# Fitting a minibinder to a strand and a helix

The surface this binder covers is a largely hydrophobic patch between a beta strand and a helix, bordered by loops with exposed backbone. It belongs to a dinitrogenase iron-molybdenum cofactor biosynthesis domain-containing protein from Methanosarcinaceae.

Target sequence: MSKMKICVTTKDNGPEAKTDPHFGRCAYFMFLDTDTIQHEFVKNPYAAESQGAGVQAAQYIADQGADMLICGNPGPNAVSVMETAGIRIVKYPEMKATEAVQKFLETNDI

Starting binder, 81 residues: DIESLSSAGQIAALREIAREFFRHLRNSDNQELVFIYYDVKLRRLLRSPRVSRAAKRLARRLLRAIRRRRRRYRRRRRRRQ

In silico complex, binder last:
Amino acid sequence: MSKMKICVTTKDNGPEAKTDPHFGRCAYFMFLDTDTIQHEFVKNPYAAESQGAGVQAAQYIADQGADMLICGNPGPNAVSVMETAGIRIVKYPEMKATEAVQKFLETNDI
Amino acid sequence: DIESLSSAGQIAALREIAREFFRHLRNSDNQELVFIYYDVKLRRLLRSPRVSRAAKRLARRLLRAIRRRRRRYRRRRRRRQ
């Protein structure tokens, strides 16, 4: 049984949360553990950073042990950080986080 | 790994999956994620050539039950909104 931690960048922390089109300045990270089906919202500490929000967010996500990221549009420096850490990136902006997770799971066989 | 089990082992594993589903549904703060995870999991098993016909019959029954509950959940949620 594969264990995976999925991170979704979201606009809020409610049950109807949508993916945030802004990666580094998203409002929340939703972390989902696929073997326990538990999730946690974490307020993005870098949302108000004057510089480097995307790189800092990417490093934070990597430090949390995420295996994959569902997000809006990360910049190239943030993408580089996540790819170096082995994080797979899927871009599903502007949809419900639960729908984004469903679409990812249906199209990825892991 | 369910696919590596005998037919009887696959059936036993599917019964455990049903128990896990209800446990997670009761305890989860986001029931929609529970419905999604088990729907996808069961569909993957239904597509597998390594899952026996008997196990697939059980998986189809479980998938139908999960989808009925999801429809009821969605109706109740709309009424509360």
């Amino acid at each position: 049984m594969s264990k995976m931690k999925i991170c979704v960048t979201t606009k809020d922390n409610g049950p109807e949360a949508k993916t945030d089109p802004h990666f580094g300045r998203c409002a929340y990270f939703m972390f989902l553990d696929t073997d326990t089906i538990q999730h946690e919202f974490v307020k993005n500490p870098y949302a108000a950073e004057s510089q480097g929000a995307g790189v800092q967010a990417a490093q934070y996500i990597a430090d949390q042990g995420a295996d994959m990221l569902i997000c809006g549009n990360p910049g190239p420096n943030a993408v580089s950080v996540m790819e170096t850490a082995g994080i797979r990136i899927v871009k599903y902006p502007e949809m419900k986080a639960t729908e984004a997770v469903q679409k990812f799971l249906e199209t990825n066989d892991i | 790994d369910i696919e590596s089990l005998s037919s009887a082992g696959q059936i036993a594993a599917l019964r455990e999956i049903a128990r896990e589903f209800f446990r997670h549904l009761r305890n989860s703060d986001n029931q929609e994620l529970v419905f999604i995870y088990y729907d996808v999991k069961l569909r993957r098993l239904l597509r597998s050539p390594r899952v026996s016909r008997a196990a697939k019959r059980l998986a189809r029954r479980l998938l139908r039950a999960i989808r009925r509950r999801r429809r009821r959940y969605r109706r109740r949620r709309r009424r509360r909104q």

All structures and outcomes here are computed, and none has been checked by experiment. Each round makes one or more replacements in the current lead, the best design so far, and is compared with it.

## The second helix and its neighbors

Q: What does L33V+R77Q do to the starting design?

A: Binder L33, in the second helix, nestles against target L32, H39, T98 and V101, while R77, in the third, forms a salt bridge with target E16. The modelled interface deteriorates, and the starting design stays. No reliable binding arrangement emerges, so there are no new contacts to read. Valine may be too short for the patch, but the pair cannot separate that from the loss of charge.

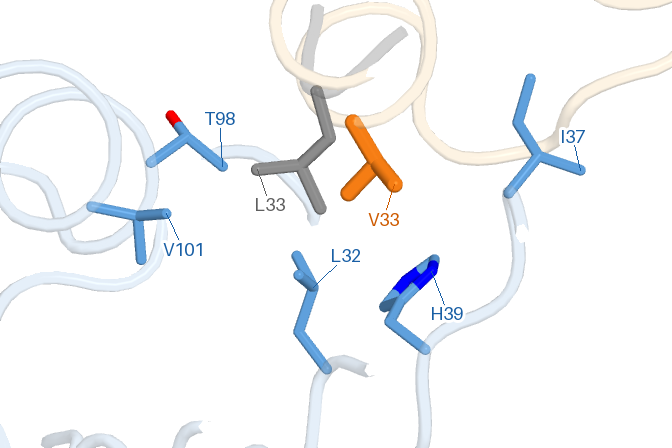
L33V beside target L32, I37, H39, T98 and V101, with the old side chain gray, the new one orange and target residues blue. Each close-up shows one of several predicted models, with close polar atoms joined by dashes; only those that persist from model to model count as bonds in the text.

Q: How does E20K+R44K fare?

A: Binder E20, in the first helix, has no lasting target contact, and R44 hydrogen-bonds to the backbone of target L105, N108 and I110. The calculation favors the pair, which becomes the current lead. K44 keeps the bonds to L105 and N108, K20 stays out of contact, and binder R70 loses its bond to target Q102. These contacts do not explain the gain, and neither replacement can be credited alone.

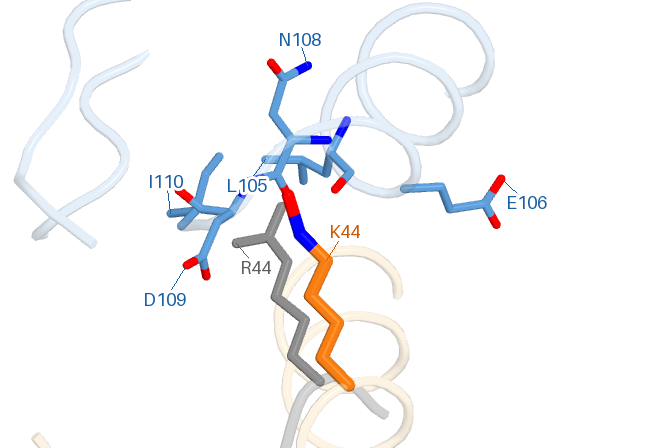
R44K with target L105, N108 and I110.

Q: What follows from E32T?

A: Binder E32 rests against target T98 near the start of the second helix. The replacement is predicted to be tolerated, without displacing the current lead. Threonine keeps that contact, and binder N30 gains a hydrogen bond to target H39. Negative charge seems optional here.

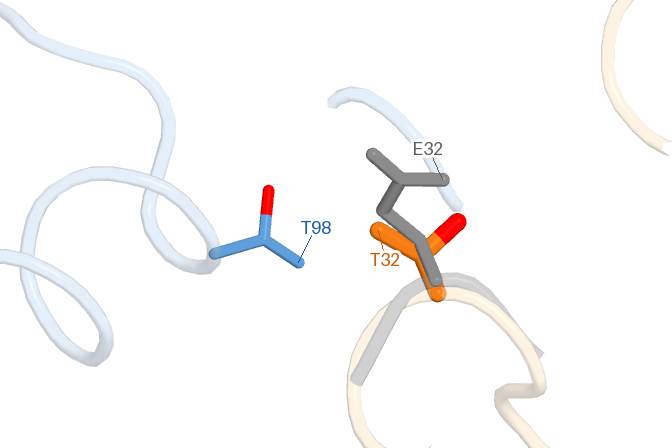
E32T next to target T98.

Q: What about D29S+V34F?

A: Binder D29, in the loop before the second helix, grazes target Q38 and H39, and V34 leans on target I37. This variant is expected to be a weaker binder and is dropped. S29 has no stable contact, F34 still meets I37, and binder H24 loses its packing there. The ring may crowd that spot, though serine could also be responsible.

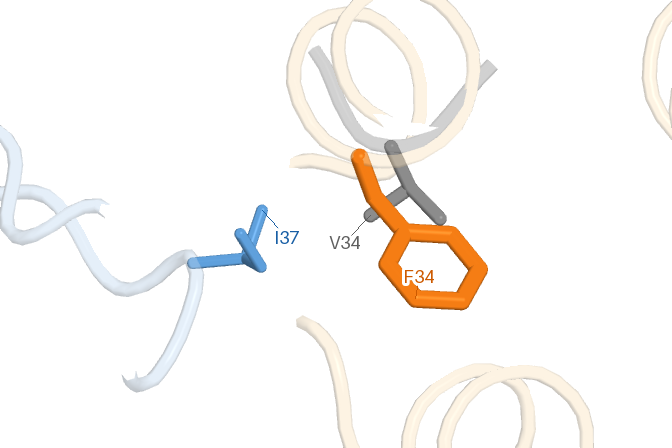
V34F against target I37.

Q: What happens with Y37F?

A: In the current lead, binder Y37 contacts only target I37. The modelled interface improves, and F37 is carried forward. The ring now lies among target M1, L32, T34, I37, V101 and L105, while binder H24 regains a hydrogen bond to the backbone of target T36. Without a hydroxyl needing a polar partner, the ring can probably settle further into this greasy pocket.

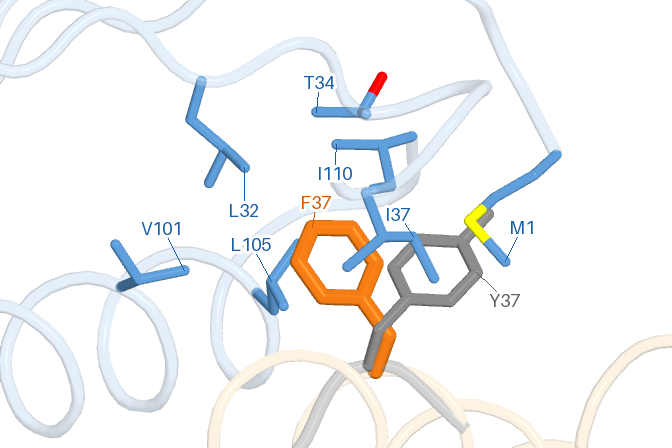
Y37F among target M1, L32, T34, I37, V101 and L105.

## Around the central patch

Q: Does I66V matter?

A: Binder I66 sits in the third helix without a persistent target contact. The prediction is essentially unchanged, so the current lead stands. Valine makes no contact either, and the binder apparently absorbs the loss of a methyl group.

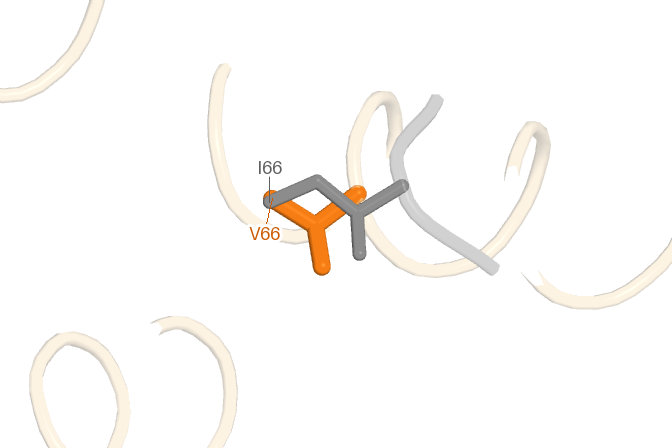
I66V, with no target residue close enough to be drawn.

Q: How does E32K compare?

A: Binder E32 still lies against target T98. The calculation disfavors lysine, and glutamate stays. K32 retains the contact but brings positive charge close to target K96, and binder H24 loses its bond to target T36. Since neutral threonine is tolerated, repulsion is a likelier cause than the missing acid.

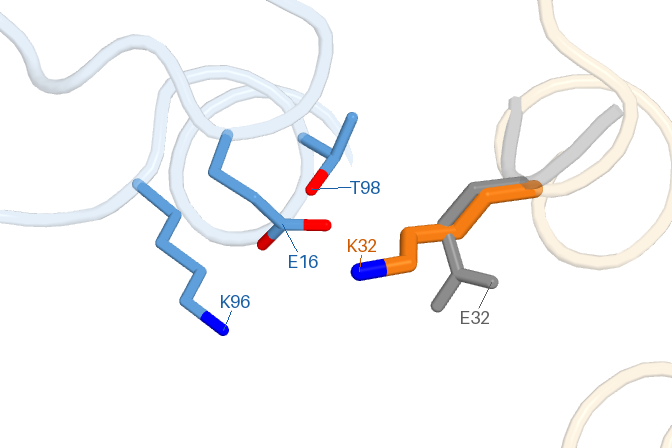
E32K near target E16, K96 and T98.

Q: What does Y38S do?

A: Binder Y38, in the second helix, covers part of target I37. The replacement is predicted to be damaging and is not kept. Serine makes no lasting contact, presumably because it is too short to shield that hydrophobic side chain.

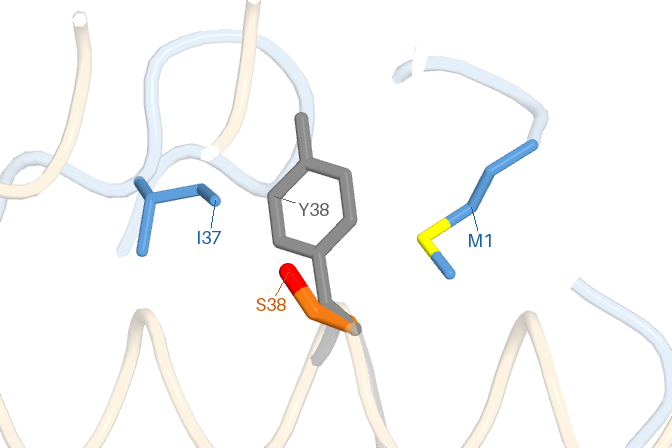
Y38S with target M1 and I37.

Q: And S28F?

A: Binder S28, in the loop, only brushes target I37 and Q38. The modelled interface deteriorates sharply, leaving the current lead in place. F28 finds no stable partner, and binder H24 loses both its packing and its hydrogen bond with target T36. A large ring probably keeps the loop from lying close to the target.

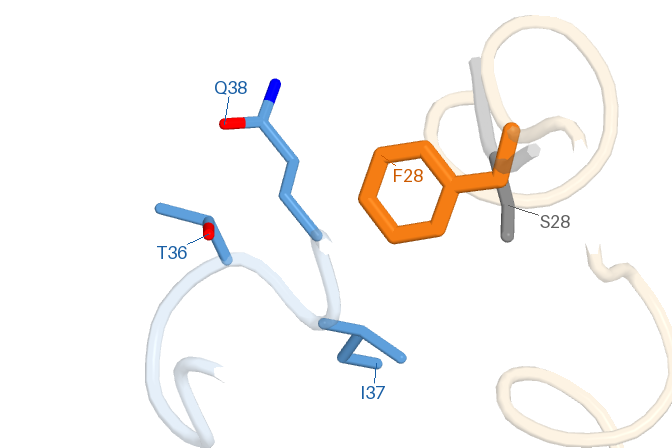
S28F beside target T36, I37 and Q38.

Q: What is the effect of K41H?

A: Binder K41, in the second helix, makes glancing contact with target M1. The calculation has no real preference, and lysine stays. Histidine touches M1 just as lightly, while binder R43 gains packing against target E106 and binder H24 loses its bond to target T36. Position 41 looks peripheral.

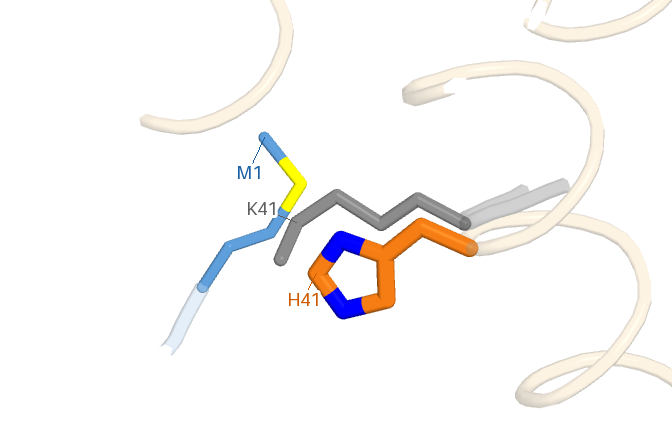
K41H near target M1.

Q: How does N30E+F37V turn out?

A: Binder N30, in the loop, skims target H39 and T98, while F37 fills the pocket between target strand and helix. A much weaker binder is expected, so the pair is discarded. E30 rests on H39, but V37 reaches only target M1 and I37. Binder V40 picks up M1, and K44 loses its bond to target L105. An underfilled pocket is a plausible cause, although N30E may contribute.

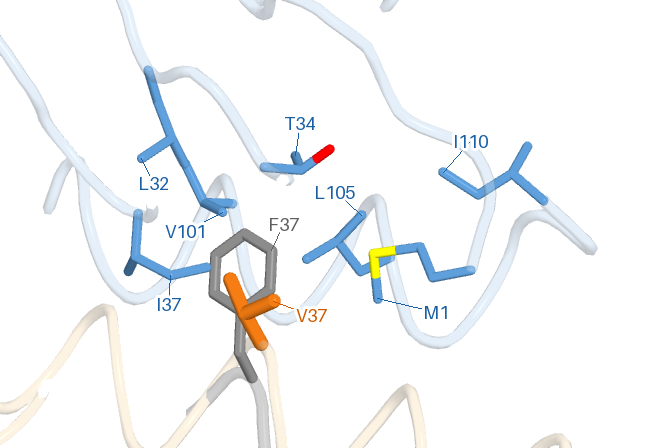
F37V amid target M1, L32, T34, I37, V101 and L105.

Q: What comes of R77I?

A: Binder R77 pairs with target E16 but also sits near the like charge of target K96. Isoleucine is predicted to be tolerated, and the current lead is unchanged. I77 has no firm contact, so losing the attraction and the repulsion may roughly balance out. This casts suspicion on L33V in the first round, without proving it responsible.

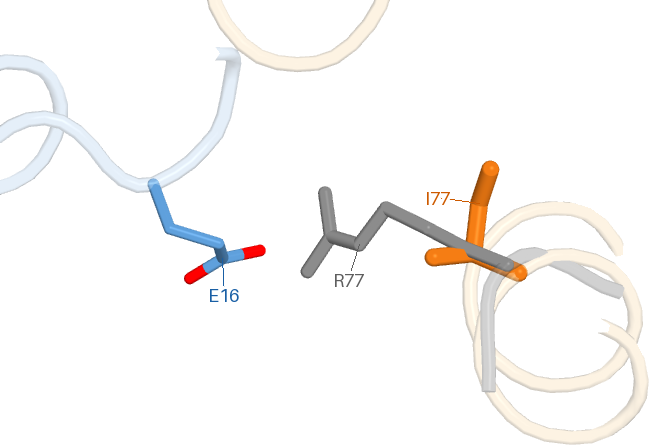
R77I with target E16.

## The loop and the helix that follows it

Q: What does D29N change?

A: Binder D29 has only slight contact with target Q38 and H39. The replacement is predicted to be advantageous and joins the current lead. N29 hydrogen-bonds to the backbone of target H39. Nearby, binder S28 bonds to target I37's backbone, binder N30 bonds to H39, and binder H24 switches from target T36's backbone to D35's. Unlike aspartate, asparagine can donate a side-chain hydrogen bond, which may seat the whole loop along the strand.

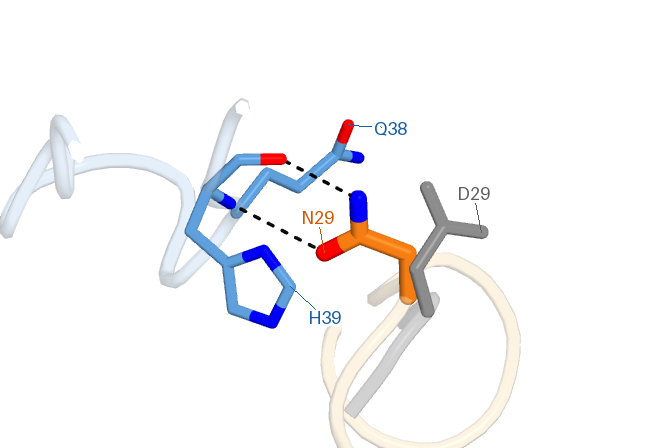
D29N beside target Q38 and H39.

Q: With N29 in place, what does K41H do?

A: Binder K41 still just grazes target M1. The modelled interface holds level, and the replacement is not adopted. H41 keeps the faint contact, and binder K44 gains a salt bridge with target D109. An added contact does not always bring a predicted gain.

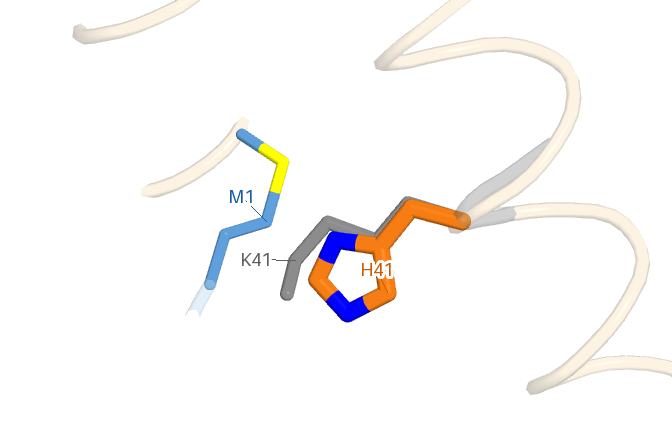
K41H alongside target M1.

Q: How does S28L fare?

A: Binder S28 now hydrogen-bonds to the backbone of target I37. The calculation strongly disfavors leucine, so serine remains. L28 presses against target I37 and Q38, but the serine's bond disappears, as do those from binder H24, N27 and N29 to target D35, Q38 and H39, respectively. As with phenylalanine, bulk seems to disturb the neighboring contacts.

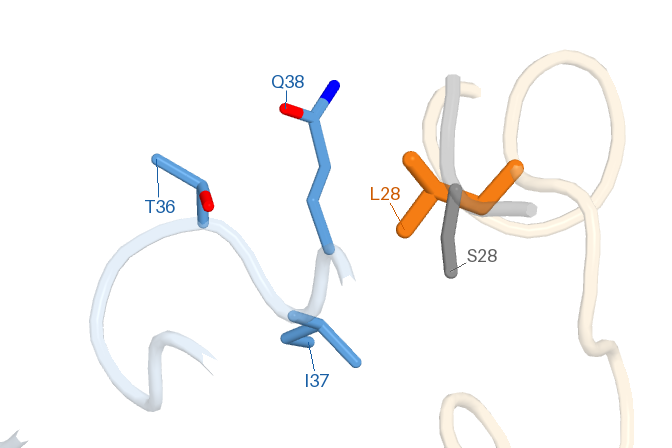
S28L against target T36, I37 and Q38.

Q: What about L33I?

A: Binder L33 sits on target L32, T98 and V101. The replacement is predicted to be severely damaging and is set aside. I33 touches target L32 and I37 but loses the target helix. Binder F37 also loses target V101, and the bonds from binder H24 and N30 to target D35 and H39 vanish. Isoleucine, like valine, branches next to the backbone, a shape that may fit poorly here.

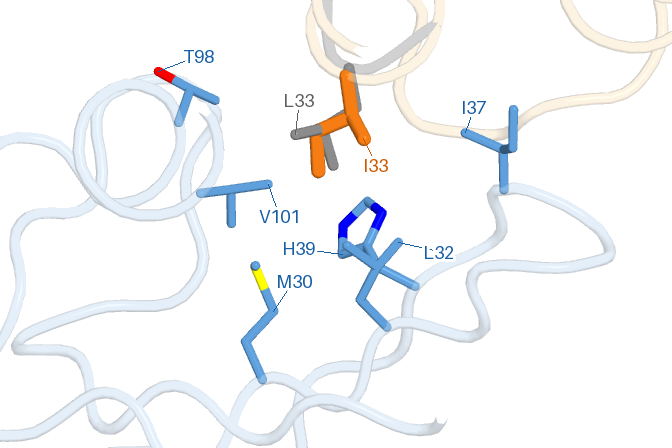
L33I among target L32, I37, H39, T98 and V101.

## What this surface wants

The best design carries E20K+D29N+Y37F+R44K. Its interface is confidently modelled, and it is expected to be a much stronger binder than the start.

Final sequence: DIESLSSAGQIAALREIARKFFRHLRNSNNQELVFIFYDVKLRKLLRSPRVSRAAKRLARRLLRAIRRRRRRYRRRRRRRQ

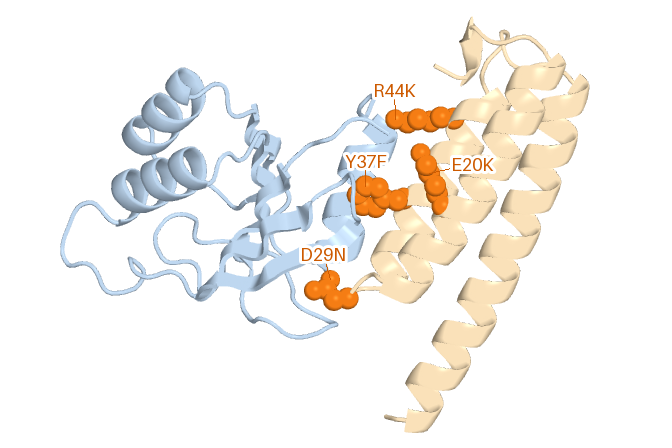
The final complex, target pale blue and binder pale orange, with side chains that differ from the start as orange spheres.

The predictions favor a hydrophobic center on the binder's second helix: leucine at 33 against target L32, T98 and V101, phenylalanine at 37 in the adjoining pocket, and a large side chain such as tyrosine at 38 over target I37. In the binder's loop, they favor a small serine at 28 and asparagine at 29, both bonding to the target strand's backbone, with H24 and N30 adding hydrogen bonds alongside.

At the rim, binder R43 pairs with target E106 and K44 bonds to the backbone of target L105 and N108, though neither is tested alone. Binder positions 41, 66 and 77 tolerate the replacements tried. The calculations argue against bulk at binder position 28, positive charge at 32, early branching at 33, shrinking 38 and, less certainly, shrinking 37.